Designing a minibinder for a PTS EIIB type-1 domain-containing protein

The target sequence: MSQAQQIVDALGGFDNIVEIEPCITRLRCELEDASVVDEAALKSAGAHGVLVMGDTVQVIVGPNADNISEDIEDLR

The starting minibinder: SEEKEELILLMEYLVLDLFEEHYDNGEELFRAFEESLDYEELEEAGSLEEFIRLFYRQVVRFVREHAPDNEEGQRDFLAELRDIFAVILEKAR

A model of the two together, with the target as the first chain:
């Protein structure tokens, strides 16, 4: 299973993801329901940290954020 | 110390993003901030909470003393920094 698929699953699947916006080192994820986020699964997929801020979740992935975001869009 | 190493990497990634989002020369400012870090002060922290607070204070000091005079940009940077670090601090408690 790819890193991109692992991240999508940990965010609750594509049905739960409203938008993913990459920054240089983080993914800013707008979710329908942030309570279903599996932080342990995100860390297993390579996240250095996960910040839950309401329905927005920031996943700190390091300097590959653009590539990961692109890979996620390719899975749609 | 392993926890501190992981945490400083996380905080540095977040601060890099903040410099890049709020300043045209954000990468250069981040590099200058990195050079300004007082690692001895950070390593003397007695708890992860104190470590986070000291790192946060060093970011605020650097921005106020060394970032370009852009009052709106500085305000927006510091507001986002505060919000992010509040979450990091809650997770450390």
């Amino acid at each position: 299973m790819s890193q991109a698929q692992q991240i999508v699953d940990a965010l609750g699947g594509f049905d739960n993801i409203v938008e993913i916006e990459p920054c240089i080192t983080r993914l800013r994820c707008e979710l329908e329901d942030a309570s279903v986020v599996d932080e342990a699964a995100l860390k297993s997929a390579g996240a250095h940290g996960v910040l839950v801020m309401g329905d927005t979740v920031q996943v700190i992935v390091g300097p590959n954020a653009d590539n990961i975001s692109e890979d996620i869009e390719d899975l749609r | 110390s392993e926890e501190k190493e992981e945490l400083i990497l996380l905080m540095e990634y977040l601060v890099l993003d903040l410099f890049e989002e709020h300043y045209d020369n954000g990468e250069e400012l981040f590099r200058a901030f990195e050079e300004s870090l007082d690692y001895e002060e950070l390593e003397e922290a007695g708890s992860l909470e104190e470590f986070i607070r000291l790192f946060y204070r060093q970011v605020v000091r650097f921005v106020r003393e060394h970032a370009p005079d852009n009052e709106e940009g500085q305000r927006d940077f510091l507001a986002e920094l505060r919000d992010i670090f509040a979450v990091i601090l809650e997770k450390a408690r």

Every structure and outcome here comes from computational prediction, and none has been measured.

Is the Y13H, D17V, V87A variant predicted to bind more tightly than the starting design? Binder Y13 lies against target T25, H48, I60, G62 and P63, D17 hydrogen-bonds to the target's I24–R26 stretch and pairs with R26, and V87 touches target L51 and M53. No, far less tightly. No reliable pose emerges, perhaps because two well-connected residues change at once.

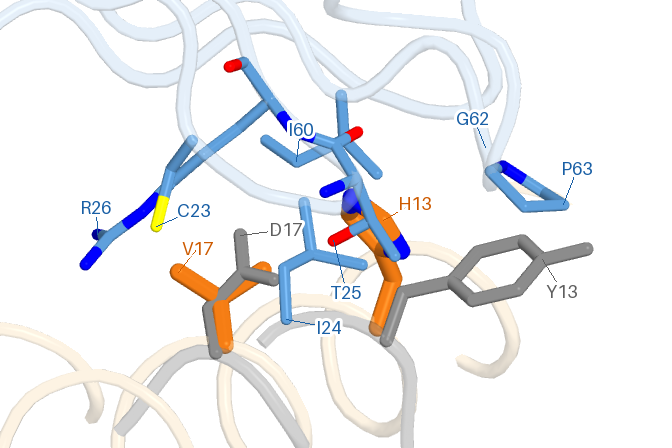
Y13H and D17V, overlaid on the earlier pose near target I24, T25, R26 and I60, with old side chains gray, new ones orange and target residues blue. Here and below, any dashes link polar atoms that lie close in one sampled model; the discussion ignores those that don't recur across predictions.

Will predicted binding weaken after L9F, Y13F, E21G and E80Q? Besides Y13, these replace L9, which grazes target H48, and two salt-bridging glutamates: E21 pairs with target R26 and R28, and E80 with R26. Yes, sharply. The model cannot place the binder confidently, and removing two acids opposite the arginines is a plausible cause.

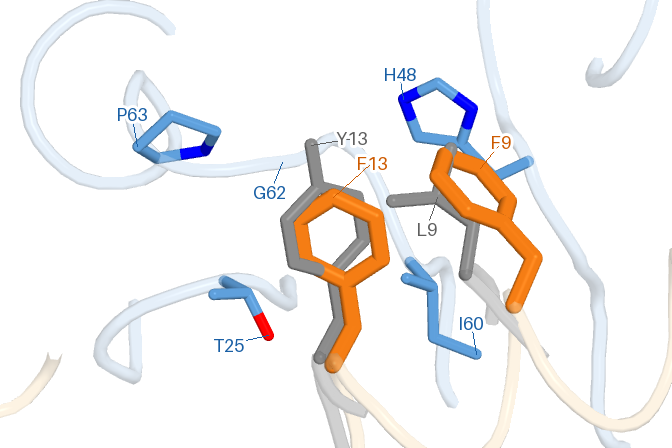
Y13F and L9F near target T25, H48 and I60.

If we introduce L10I, L14M and D17Y, does predicted binding go down? Binder L10 rests on target G49 and I60, L14 on L51 and I60, and D17 holds the I24–R26 loop. Yes, it drops steeply, leaving no dependable pose. Tyrosine may be too bulky beside that loop, though either leucine substitution could contribute.

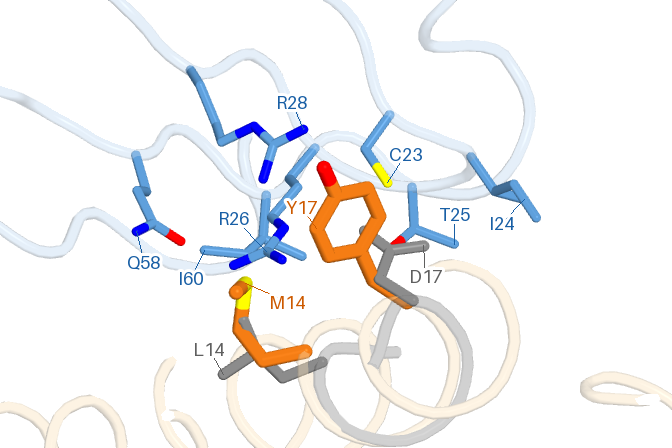
D17Y and L14M, overlaid on the earlier pose near target I24, R26 and I60.

What would you anticipate from L16V, E21A and K91E? Binder L16 brushes target I24 and T25, E21 pairs with both arginines, and K91 bridges to target E39 and hydrogen-bonds to the V50 backbone. A large predicted decline. The pose is uncertain, but the substitutions remove salt-bridge partners and would set an acid opposite target E39.

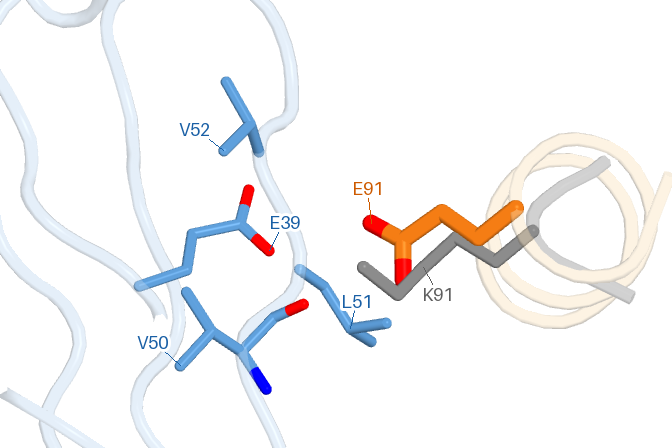
K91E near target E39 and V50.

Does the Y13H, E21W, I88M variant bind more tightly in the model? Y13 covers a broad target patch and hydrogen-bonds to T25 through the backbone, E21 pairs with the arginines, and I88 skims target L51. No, far less tightly. H13 keeps only target I60, W21 meets the target's E21 and C23, and M88 leans on L51. The lost tyrosine contacts and salt bridges probably outweigh the new packing.

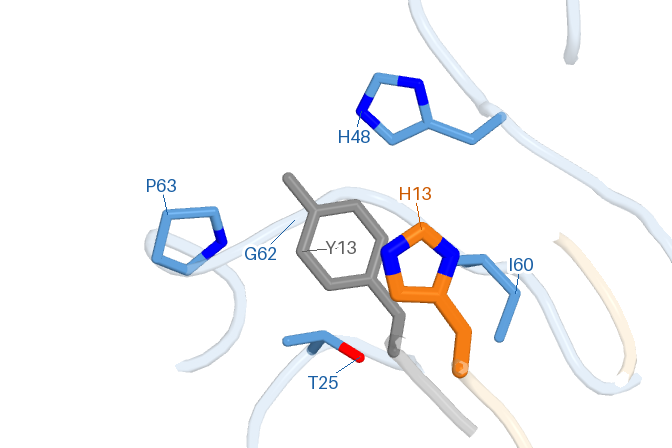
Y13H near target T25, H48, I60 and P63.

Will the target be bound less tightly after E80V alone, which replaces a salt bridge to target R26? Yes, much less tightly, the model predicts. No convincing pose remains, suggesting that this charge pair helps hold the binder in place.

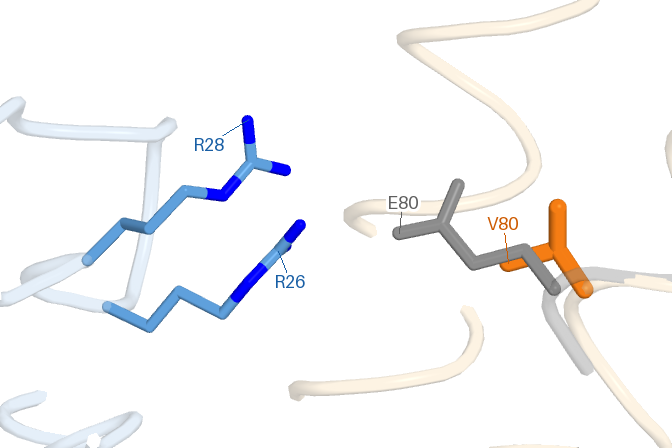
E80V near target R26 and R28.

If we introduce I84L, where the isoleucine only grazes target R26, L51 and Q58, does predicted binding go down? No, it goes up. L84 settles against target L51 and M53, probably because leucine branches farther from the backbone and fits this greasy strand surface better. The variant becomes the current lead.

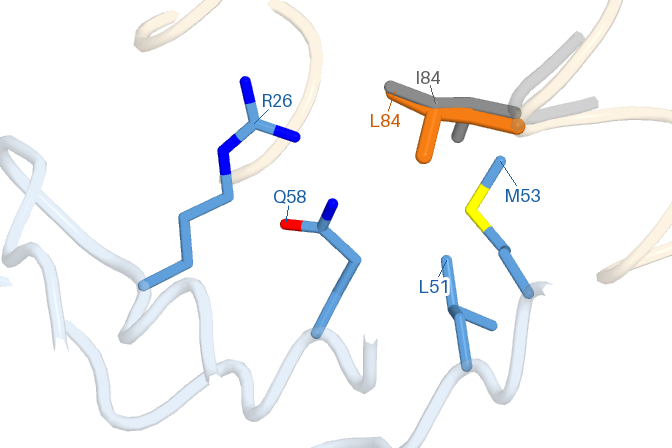
I84L near target L51, M53 and Q58.

What would you expect from adding L9I, E80A, I88L and K91F? In the current lead, L9 touches target H48, I88 touches L51, and E80 and K91 bridge to target R26 and E39. A large predicted decline, with no trustworthy pose. Losing E80 was costly by itself, and phenylalanine cannot replace the lysine's polar bonds.

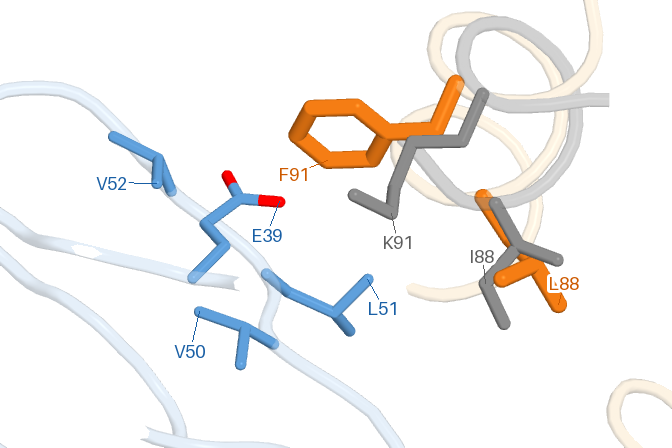
K91F and I88L near target E39, V50 and L51.

Is the D17S, E27R, I88L variant predicted to bind more tightly than the current lead? D17 bonds to the target's I24–R26 loop, E27 makes no lasting target contact, and I88 sits on target L51. Yes, more tightly. S17 touches target I24 and hydrogen-bonds to R26, L88 stays on L51, and R27 has no steady partner. Binder L14, L16 and E21 gain contacts with target R26, T25 and C23, respectively. The smaller serine may let the helix settle closer, but its share of the gain is unknown. All three substitutions carry forward.

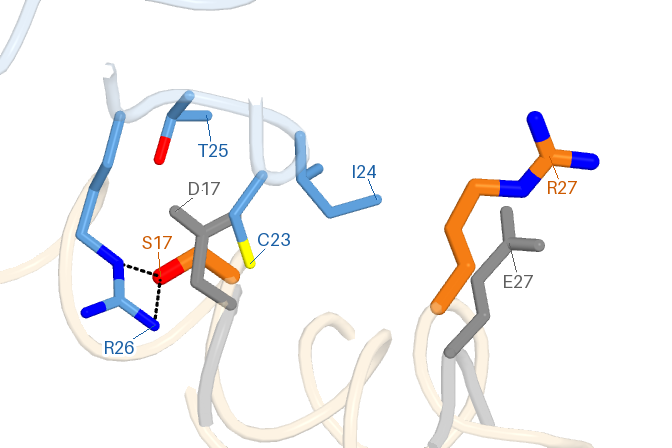
D17S and E27R, with target C23, I24, T25 and R26.

Will predicted binding weaken after L9D, L14I, L18E and E20W? Binder L9 and L18 brush target H48 and R26, respectively, L14 lies across R26, L51 and I60, and E20 touches I24. Yes, greatly. E18 gains a salt bridge to target R26 and W20 stays on I24, but D9 has no steady contact and I14 keeps only I60. Binder L16, S17 and E21 also lose packing, so the new charge pair apparently cannot offset a looser helix.

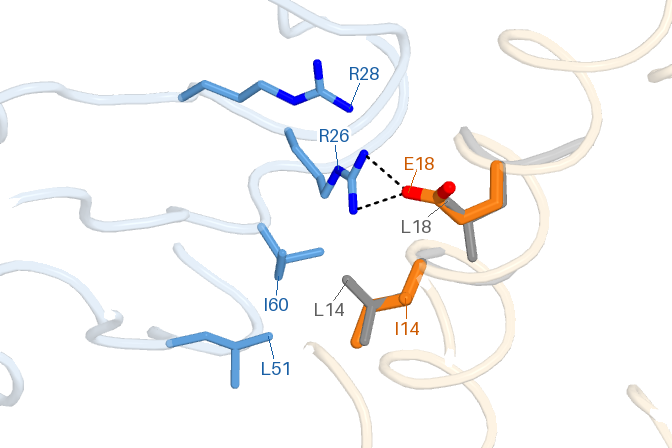
L14I and L18E near target R26, R28, L51 and I60.

If we introduce E80R, where the glutamate now pairs with both target R26 and R28, does predicted binding go down? Yes, it plunges, and the model finds no reliable pose. Repulsion is likely, but since neutral valine also fared badly, losing the acid may be enough.

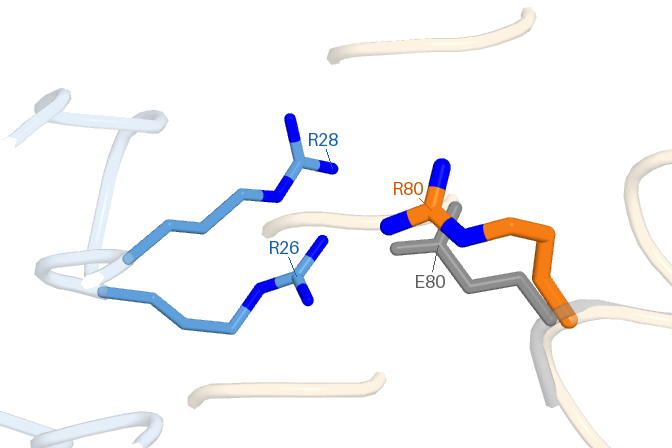
E80R, overlaid on the earlier pose near target R26 and R28.

What outcome would you anticipate from L10V, E12A and E20D? Binder L10 touches target G49 and I60, E12 has no steady partner, and E20 rests on target I24. A predicted decline. V10 shifts to target H48, joined by L9, and D20 stays on I24. However, binder L14 loses target R26 and L51, and S17 loses I24, which may explain the cost.

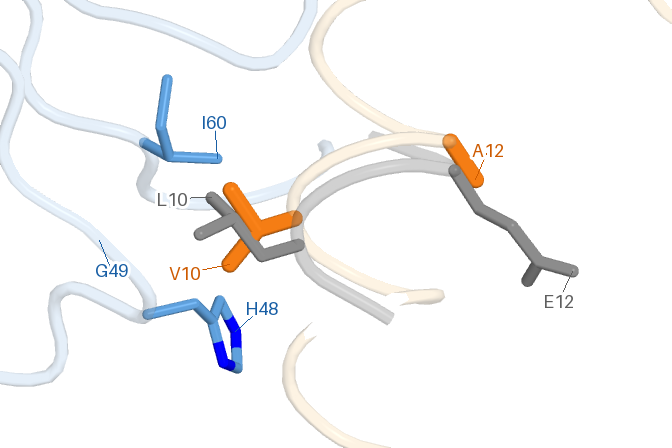
L10V and E12A, with target H48, G49 and I60.

Does the L10V, S17A, A32R, L84I variant bind more tightly in the model? L10 touches target G49 and I60, S17 hydrogen-bonds to R26, A32 has no steady contact, and L84 lies on target L51, M53 and Q58. No, less tightly. V10 again moves to target H48, A17 keeps its packing without the hydrogen bond, and I84 only skims the target. Undoing the earlier gain at 84 probably contributes.

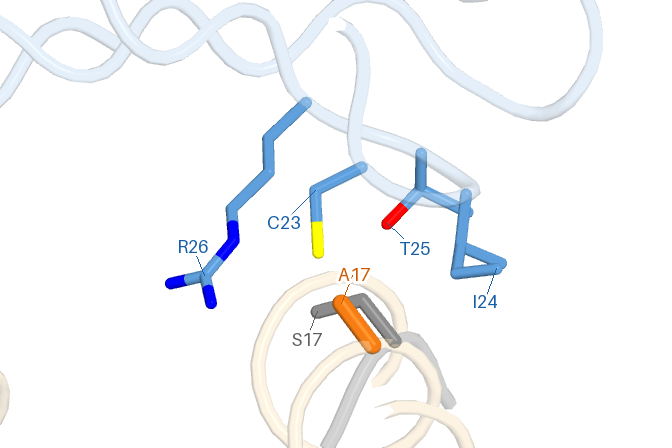
S17A near target I24, T25 and R26.

Will predicted binding weaken after L10V, I52A, D83E and V87A? L10 still meets target G49 and I60, I52 has no lasting target contact, D83 grazes target M53, and V87 touches L51 and M53. No, it strengthens. E83 and A87 both rest on target M53, V10 and L9 meet H48, and binder E6 gains a salt bridge to target K43. These gains seem to outweigh some lost packing by binder L14, E21 and L84. L10V also appeared in two weaker variants, so the combination may be what matters. All four substitutions join the current lead.

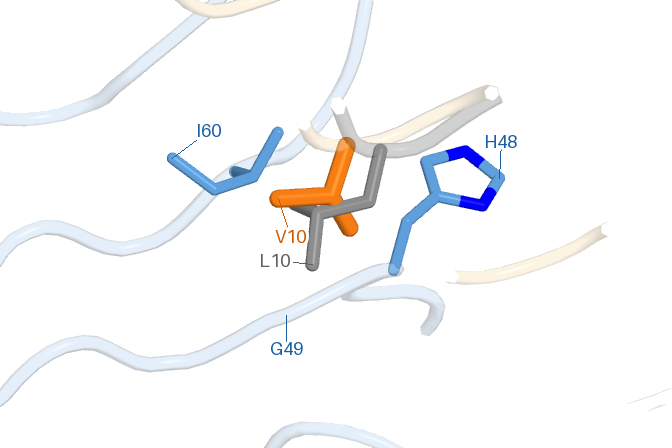
L10V near target H48, G49 and I60.

If we introduce E20D, Y39F and A86G, does predicted binding go down? Of these binder residues, only E20 steadily touches the target, at I24. Yes, it drops. D20 keeps that contact, while binder S17 loses its packing against target R26. The contacts explain little here, though glycine could destabilize the helix around position 86.

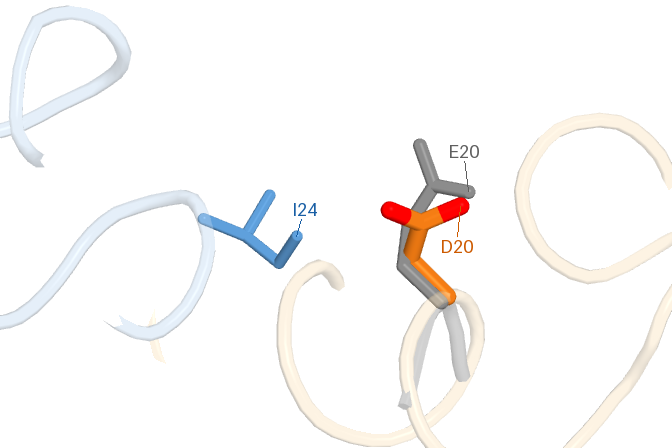
E20D beside target I24.

What would you expect from V10E, where the valine rests on target H48? A large predicted decline. E10 touches target G49 instead, and the salt bridge from binder E6 to target K43 disappears. A charge is probably unwelcome on this largely nonpolar patch.

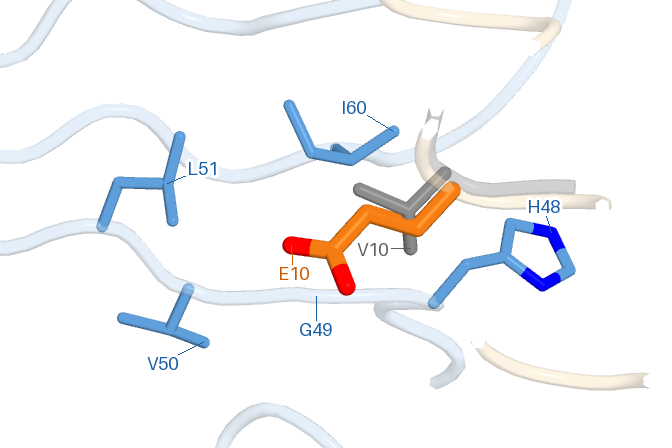
V10E near target H48, G49, L51 and I60.

Is the E6T, E20D, Y23F, E65R variant predicted to bind more tightly than the current lead? Binder E6 pairs with target K43 and E20 touches I24, while Y23 and E65 have no steady target contacts. No, far less tightly. T6 merely brushes target H48, and although D20 stays on I24, binder S17 loses it. The missing salt bridge is a likely contributor, though it is not tested alone.

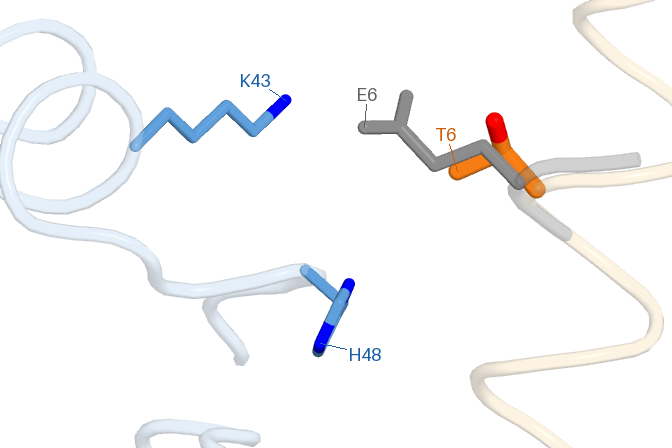
E6T near target K43 and H48.

The best design carries L10V, D17S, E27R, I52A, D83E, I84L, V87A and I88L. It has a confidently modelled interface and is predicted to bind far better than the start: SEEKEELILVMEYLVLSLFEEHYDNGRELFRAFEESLDYEELEEAGSLEEFARLFYRQVVRFVREHAPDNEEGQRDFLAELRELFAALLEKAR

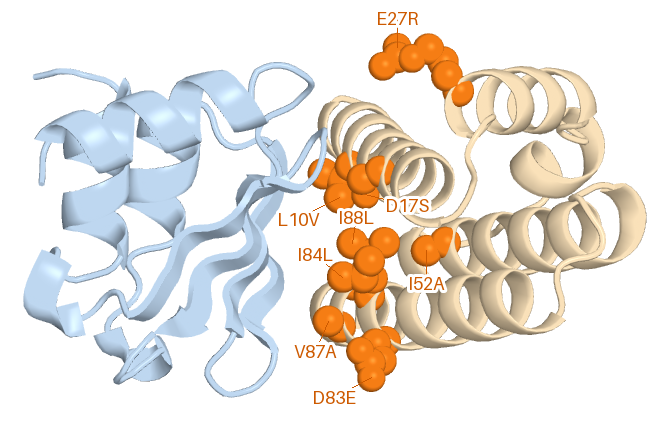
The final complex, with the target pale blue, the binder pale orange and side chains that differ from the start as orange spheres.

The predictions favor a binder that grips this target with its first and fifth helices, surrounding nonpolar contacts with complementary charges. The clearest needs, each tested alone, are an acid at binder position 80 facing target R26 and R28, leucine over isoleucine at 84 beside target M53, and a nonpolar residue over glutamate at 10 near target H48.

Grouped substitutions give softer guidance. On the first helix, the model prefers Y13 across the target's T25, H48 and I60 patch, L14 on L51 and I60, and a small hydrogen-bonding residue at 17 beside R26. On the fifth, E83 and A87 suit target M53, and L88 suits L51. It also favors keeping binder E6 opposite target K43, E21 opposite the arginines, and K91 opposite E39. Avoid removing or reversing these charges, and be wary of valine or tyrosine at 17 and aspartate at 20, which appear only in variants with weaker predicted binding.